The target is the Swiss Army Knife 2H phosphoesterase domain-containing protein from Legionella, and the binder is a 65-residue minibinder.

Target sequence: MNYRMLDLKRKAMTFVALLLLSMSTYALEQIPISKSIYINDDLSFESHRGSGPFDTAIAMNIQYATVKSIRDKLSAYLQYPLRFFTDWNKDGEAHITVITPPEYTYIIKKYLSIDRIEEIALQNYIQNSDLDVLGLGRGVAKIQGKAEETYFIIMKSKNLLNIRQKVYEEFVKNGGDKNAWDPDHFYPHITIGYSLRDLHEADGVIKDVAHSLDNRFELLFTD
Starting binder sequence, the first parent: SATDLFRELVRVAKKFQRFLLNNESDDDETERTIYNYLAEIYELWKKGMAALREEERRERRGGKS

Structure prediction before any mutation:
């Protein structure tokens, strides 16, 4: 029996309860999220492919229903409908980009085909990847004199990073410059929606907790 | 802003409360985690109060600019 730890835990619980009560003016807006966000192994994986410089990417497909639910609640709070990614039939979709179109198009494709990258992702079970929801993110940039915004779920995943590292290892093995890109420069996220278009690092948006966590909201698992 | 810092304090406090409710361990790592949460809350409170004092100081000086 560790009486010192029991006492510490009891005092800490009392303190945090009183603190939260006293801070009621700063209560966060709660947005429900389903644990189904963690279970994506029933979704098919296929690389995005095309002829343009931004058409080809590797992404983990994500259960859309809970992302749509978050977007609907967020749009209601914001009092305008967020725009979002659609598939070819004009329905919404959700994904985590693992290899970006610029990374593939301008750096990686010289040394690895998209077929080989897809094979690496499949061999490493991309649709079974571990995911950890870190919070609701917001990015803002000024576009033609107007503040435009994007909203996303900030994520963490060891396996998605491992897939990037595997692609990098083969890129270097095939003669790629080891300094051409950094597999650890990775901000996994699920785009919820945006006011005009999605925003990226080129717009000044870094999609991690330190830079982009939206302090107005918390994602709350309800199941 | 002070509001943003106090909202972040609430977020950390809620995360700490969930940790305390769900954690059954009594080891040194648990003790370290408890003190790390308390330290983070204290630092956010200090930053929030400093921001609040600066915001009030600017308002008293008639300071829109």
């Amino acid at each position: 029996m560790n009486y010192r730890m029991l006492d510490l835990k009891r005092k800490a619980m009392t303190f945090v309860a009183l603190l939260l009560l006293s801070m009621s003016t700063y209560a966060l807006e709660q947005i429900p999220i389903s644990k189904s966000i963690y279970i994506n192994d029933d979704l098919s994986f296929e690389s995005h492919r095309g002829s343009g410089p931004f058409d080809t990417a590797i992404a983990m497909n994500i259960q859309y229903a809970t992302v749509k639910s978050i977007r609907d609640k967020l749009s209601a709070y914001l009092q305008y409908p967020l725009r979002f990614f659609t598939d070819w039939n004009k329905d919404g979709e959700a994904h985590i980009t693992v290899i970006t179109p610029p990374e593939y198009t301008y750096i990686i494709k010289k040394y690895l085909s998209i077929d080989r990258i897809e094979e690496i992702a499949l061999q490493n079970y991309i649709q079974n990847s571990d995911l950890d929801v870190l919070g609701l993110g917001r990015g803002v940039a000024k576009i033609q004199g107007k503040a435009e915004e994007t909203y996303f779920i900030i994520m963490k995943s060891k396996n998605l990073l491992n897939i990037r590292q595997k692609v990098y290892e083969e890129f270097v093995k095939n003669g790629g410059d080891k300094n051409a890109w950094d597999p650890d420069h990775f901000y996994p996220h699920i785009t919820i929606g945006y006011s005009l278009r999605d925003l990226h690092e080129a717009d000044g948006v870094i999609k991690d907790v330190a830079h982009s966590l939206d302090n107005r909201f918390e994602l709350l698992f309800t199941d | 802003s002070a509001t943003d810092l106090f909202r972040e304090l609430v977020r950390v406090a809620k995360k700490f409360q969930r940790f305390l409710l769900n954690n059954e361990s009594d080891d040194d790592e648990t003790e370290r985690t408890i003190y790390n949460y308390l330290a983070e809350i204290y630092e956010l409170w200090k930053k929030g109060m400093a921001a609040l004092r600066e915001e009030e100081r600017r308002e008293r000086r008639g300071g829109k600019s």

All structures and binding outcomes described here are computed, and none has been tested by experiment.

The predicted binding outcome for D4S/I34D, with the parent sequence as the point of comparison, is a loss. Binder residue 4 is near the start of helix 1, where D4 makes only slight contact with target N215; S4 makes no lasting contact. Residue 34 is in helix 2, and I34 rests against target L8. D34 gives up that hydrophobic contact and forms a salt bridge with target K9 instead. Elsewhere, binder R7 loses target R216, R11 loses L213, and the backbone hydrogen bond from S25 to K9 disappears. A likely reason for the loss is that an acidic side chain is a poor match for L8, even with a lysine nearby, although the two mutations are not separated. The parent sequence is unchanged.

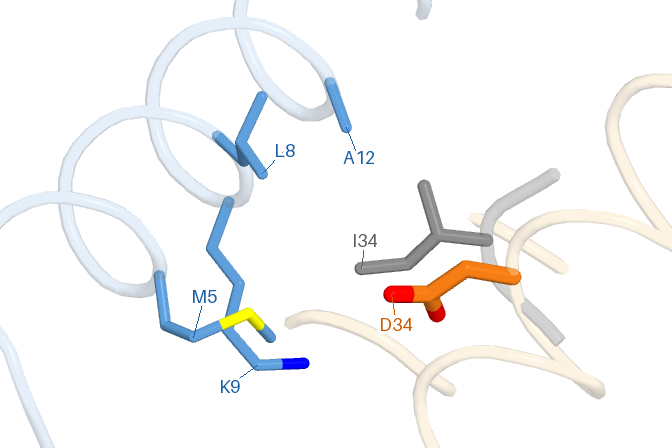
Close-up of I34D, with the old side chain in gray, the new one in orange and target residues M5, L8, K9 and A12 in blue. Dashes in these pictures mark polar contacts in a single prediction; the description keeps to bonds found in a majority of the models.

The interface of the T3V/S25E variant with the target is predicted to be about equal to that of the parent sequence. T3 lies at the start of helix 1 against target Y26, and V3 keeps this contact. S25 is in the loop between the helices and hydrogen-bonds to target K9 through its backbone; E25 does the same. Because that bond does not come from the side chain, it can plausibly survive the change from serine to glutamate. The variant is not carried forward.

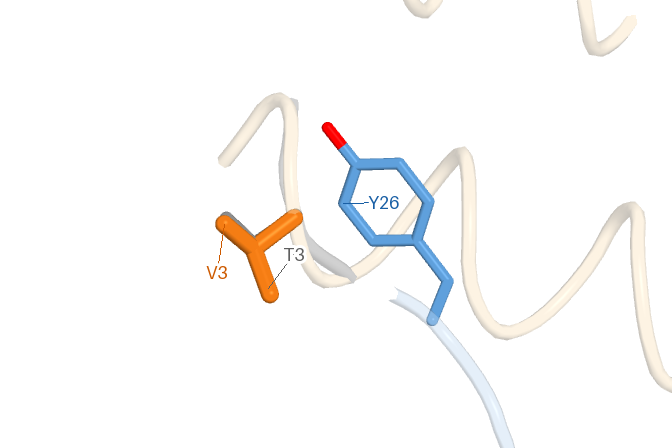
Close-up of T3V beside target Y26.

The L21H/N23S double mutation is predicted to spare affinity for the target, leaving it level with the parent sequence. L21, near the end of helix 1, sits against target M13, whereas H21 has no lasting contact. In the loop that follows, N23 only grazes target K9, while S23 hydrogen-bonds to it. The contact gained may offset the one lost, but the pair cannot show what either mutation does alone. The parent sequence stays in place.

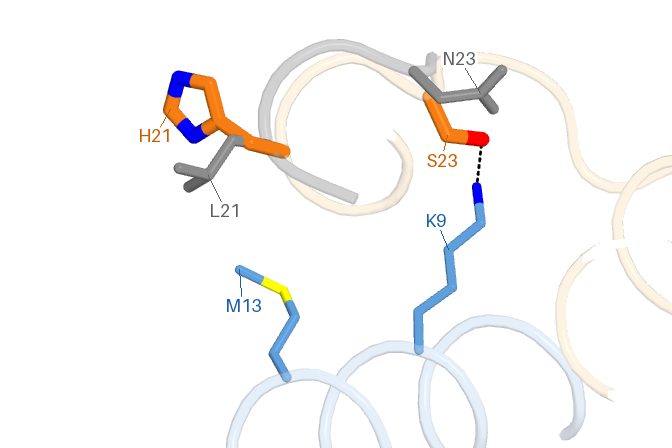
Close-up of L21H and N23S with target residues K9 and M13.

For E8K measured against the parent sequence, the predicted result is better. Residue 8 is in the first half of helix 1. E8 makes slight contact with target L213, and K8 makes an equally slight one with N215. A second change appears one helical turn along, where binder R11 gains a hydrogen bond to N215. Charge may contribute, since a lysine should suit a stretch of target that includes the acidic D214 better than a glutamate does. E8K is carried forward into the new parent sequence.

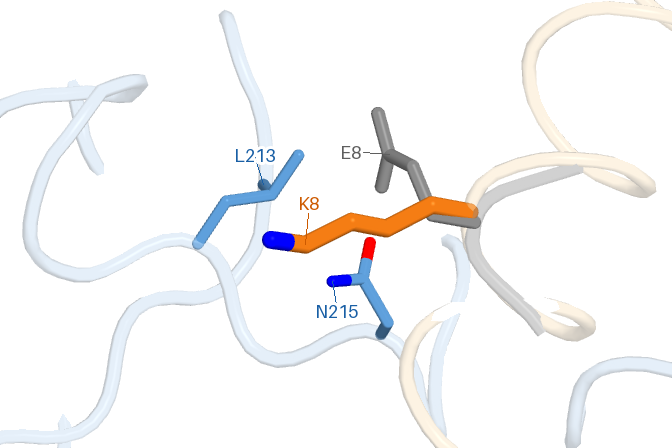
Close-up of E8K with target residues L213 and N215.

Scored computationally, the Q17L variant is inconsequential relative to the parent sequence. Q17 lies in the middle of helix 1 against target V16, and L17 occupies the same place with the same contact. Leucine is the more hydrophobic of the two, yet the prediction shows no benefit from it. The parent sequence keeps Q17.

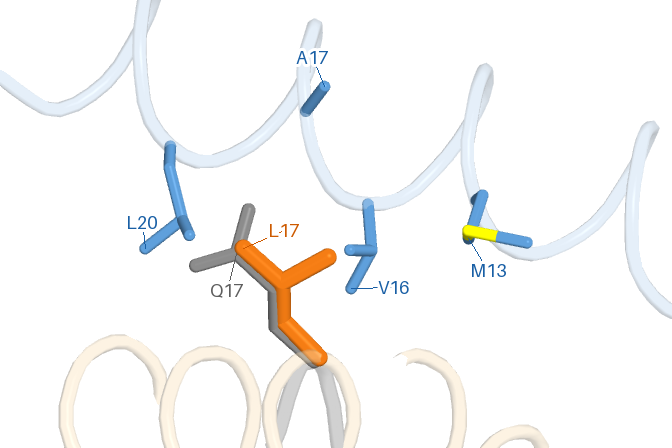
Close-up of Q17L among target residues M13, V16, A17 and L20.

The predicted binding outcome for V10M, compared with the parent sequence, is a loss. V10 sits in helix 1 against target M23 and Y26. M10 keeps both and adds L20, which binder Q17 also now reaches, while binder R7 loses its contact with target L28. The contact list is no poorer overall, so it does not explain the result; the longer, more flexible methionine may simply fit less well than the compact valine. V10 is retained.

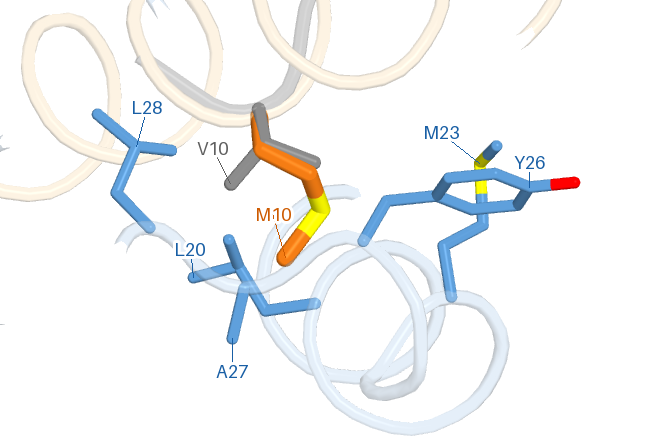
Close-up of V10M with target residues L20, M23, Y26, A27 and L28.

The interface of the R7Q/K15E variant is predicted to be better than that of the parent sequence. R7, in the first half of helix 1, touches target Y26, L28, N215 and R216, and the shorter, uncharged Q7 touches the same four. Residue 15, farther along the helix, has no lasting target contact as either lysine or glutamate. Elsewhere, binder L20 gains target K9 and R11 loses L28. These contacts do not account for the gain, and the credit cannot be divided between the two mutations. Both are carried forward, joining E8K in the parent sequence.

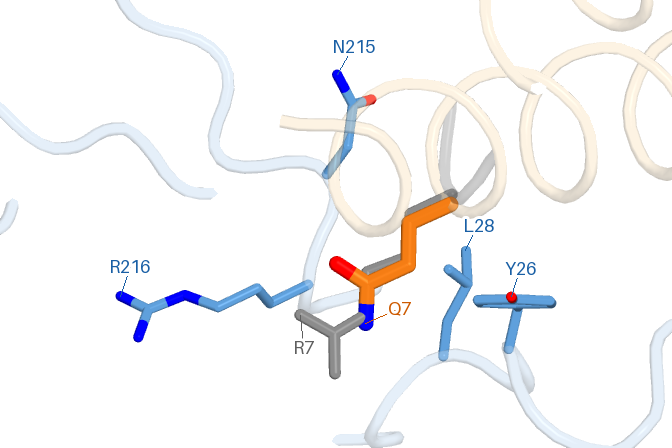
Close-up of R7Q with target residues Y26, L28, N215 and R216.

The K8R/R11S double mutation is predicted to compromise affinity for the target relative to the parent sequence. R8 keeps the contact that K8 makes with target N215. At position 11, in the middle of helix 1, much more changes: R11 touches L213 and N215, hydrogen-bonds to the backbone of D214 and F217, and also hydrogen-bonds to N215. S11 retains only contact with N215, and binder Q7 loses that same residue. Serine is probably too small to replace what arginine reaches, though the effect of K8R is not isolated. Neither mutation is kept.

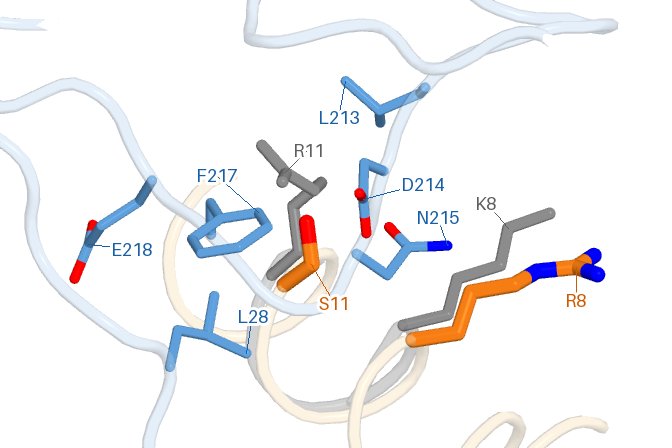
Close-up of K8R and R11S with target residues L28, L213, D214, N215, F217 and E218.

For I34F/I41K against the parent sequence, the predicted result is far worse. Both positions belong to helix 2, where I34 rests against target L8 and I41 against F15 and L19. The model gives no trustworthy placement for this variant, so its new contacts cannot be read. One plausible factor is the charge that lysine brings to a site facing phenylalanine and leucine, but the two mutations are not separated. The parent sequence is unchanged.

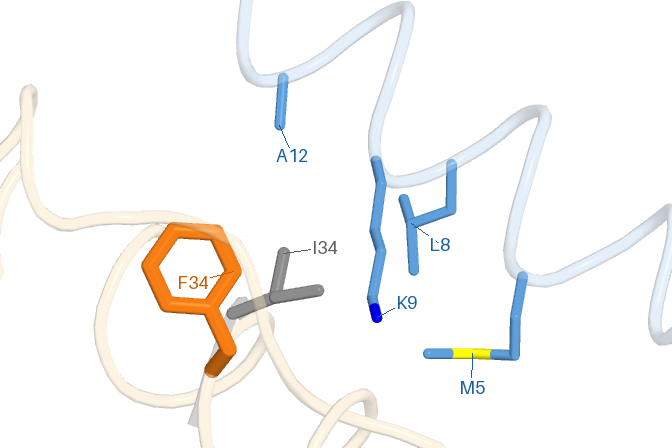
Close-up of I34F, with the variant laid onto the earlier design's pose, near target residues M5, L8, K9 and A12.

Scored computationally, the Y35L/I41Y variant is detrimental compared with the parent sequence. In helix 2, Y35 lies against target L8, and L35 has no lasting contact. Y41 still meets F15 and L19, as I41 does. Elsewhere, binder R11 gains target L28, while L20 loses K9 and T30 loses M5. The smaller leucine's failure to reach L8 may contribute, but the bulkier residue at 41 cannot be excluded. Both original residues stay.

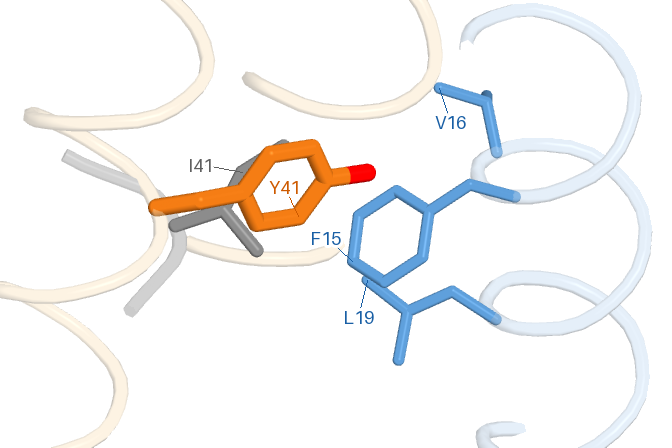
Close-up of I41Y with target residues F15, V16 and L19.

The predicted binding outcome for F6M, with the parent sequence as the point of comparison, is a wash. F6, near the start of helix 1, sits against target M23 and Y26, and M6 holds both. Two neighboring contacts fade, binder T3 with Y26 and L9 with L19, without a predicted penalty. Both side chains are large and hydrophobic, which may be what this position needs. F6 remains in the parent sequence.

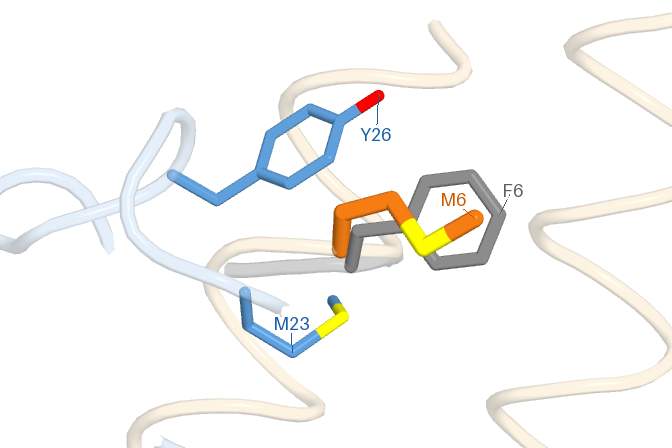
Close-up of F6M with target residues M23 and Y26.

The interface of the K8S/V10M variant is predicted to be far worse than that of the parent sequence. K8 touches target N215, and S8 hydrogen-bonds to it. V10 now contacts M23, Y26 and L28; M10 exchanges L28 for L20. Binder R11 gains L28 and Q17 gains L20, but Q7 loses R216 and L20 loses K9. V10M is also unfavorable alone in the earlier parent, so it probably contributes here, while the share due to losing the lysine's charge remains unknown. The variant is dropped.

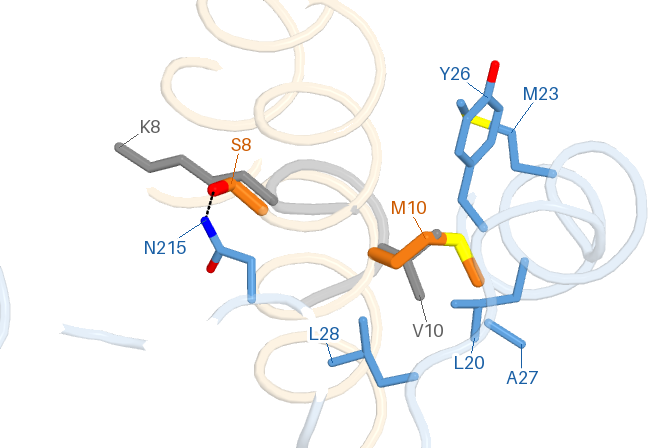
Close-up of K8S and V10M with target residues L20, M23, Y26, A27, L28 and N215.

The D26N/L38Y double mutation is predicted to spare affinity for the target, matching the parent sequence. D26, in the loop, touches target N2 and M5 and forms a salt bridge with K9. N26 keeps M5, loses N2 and replaces the salt bridge with a hydrogen bond. In helix 2, L38 contacts F15, and Y38 adds A12; binder E31 also gains L8. The added contact may compensate for the lost charge pairing, but the pair does not prove it. The parent sequence stays as it is.

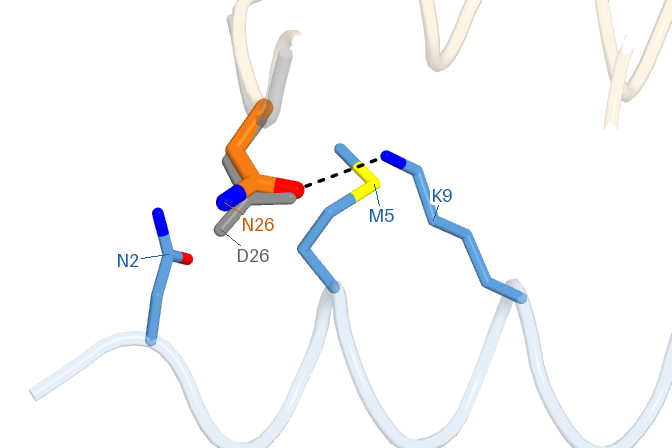
Close-up of D26N with target residues N2, M5 and K9.

For R11I against the parent sequence, the predicted result is worse. I11 loses the arginine's contacts with target L213 and N215 and all its hydrogen bonds, and gains only L28. Binder Q7 loses N215 and R216, and K8 loses N215. Isoleucine is hydrophobic but probably too short to make up for the arginine's wide reach. R11 is retained.

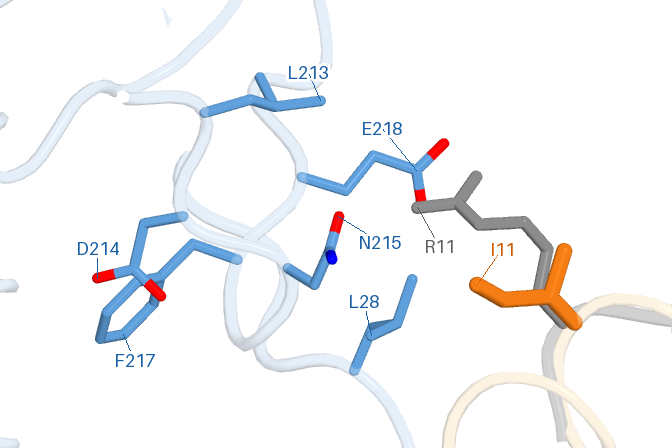
Close-up of R11I with target residues L28, L213, D214, N215, F217 and E218.

Scored computationally, the R11W/D26E variant is beneficial relative to the parent sequence. W11 also gives up the arginine's hydrogen bonds and its contact with N215, but it touches both L28 and L213. In the loop, E26 keeps target M5, gains M1, and loses N2 and the salt bridge with K9. Binder Q7 loses R216 and T30 loses M5. The large aromatic surface of tryptophan may offset the lost polar contacts, though the contribution of D26E is not isolated. Both mutations are carried forward.

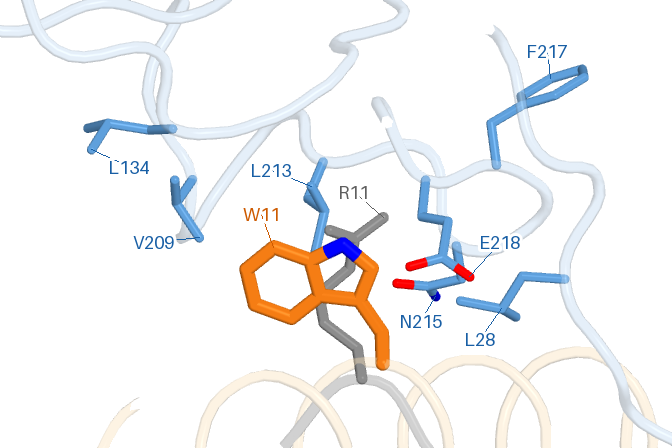
Close-up of R11W with target residues L28, L134, V209, L213, N215, F217 and E218.

The overall best design is this last variant, which combines R7Q, E8K, R11W, K15E and D26E and is predicted to be far better than the starting design.

Final binder sequence: SATDLFQKLVWVAKEFQRFLLNNESEDDETERTIYNYLAEIYELWKKGMAALREEERRERRGGKS

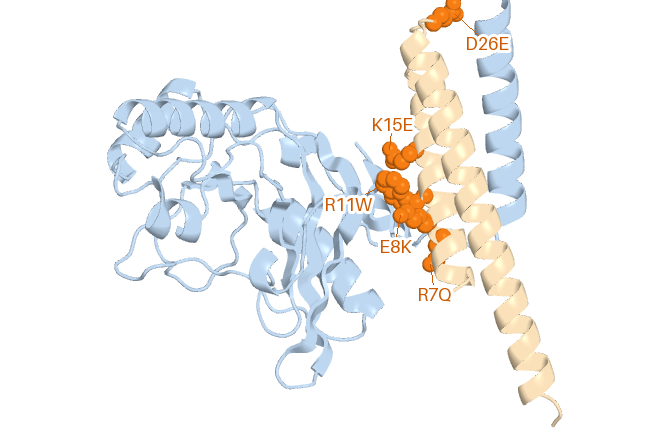
The whole final complex, with the target in pale blue, the binder in pale orange and the side chains that differ from the start as orange spheres.

Taken together, the predictions favor a two-helix binder that covers a largely hydrophobic target surface and places polar groups at its edges. Along helix 1, position 6 needs a large hydrophobic residue against M23 and Y26, with phenylalanine and methionine predicted to be equivalent. Position 10 favors valine over methionine. Position 17 accepts glutamine or leucine against V16. At position 11, the predictions favor a large side chain that reaches L213: arginine serves and tryptophan appears better, whereas isoleucine alone, and serine in a pair, do worse. Position 8 favors lysine over glutamate near N215, and glutamine at 7 is acceptable, though its benefit is not separated from that of K15E.

In helix 2, isoleucine at 34 and 41 and tyrosine at 35 remain the safest choices against L8, F15 and L19. Variants that place a charge at 34 or 41 do worse, but always alongside another mutation. Position 38 seems to tolerate leucine or tyrosine against F15. In the loop, K9 can be met by backbone hydrogen bonds from residues 23 and 25, so the side chain at 25 appears free to vary. Position 26 accepts aspartate, asparagine or glutamate in the pairs tried, so a salt bridge to K9 there does not look essential. The acidic E218 is paired with binder K14 and R18 in the final model, and R4 with E31; these pairings are sensible to keep, though none was tested by mutation. What to avoid, on these predictions, is a small side chain at position 11, methionine at 10, and charge facing the hydrophobic patch beneath helix 2.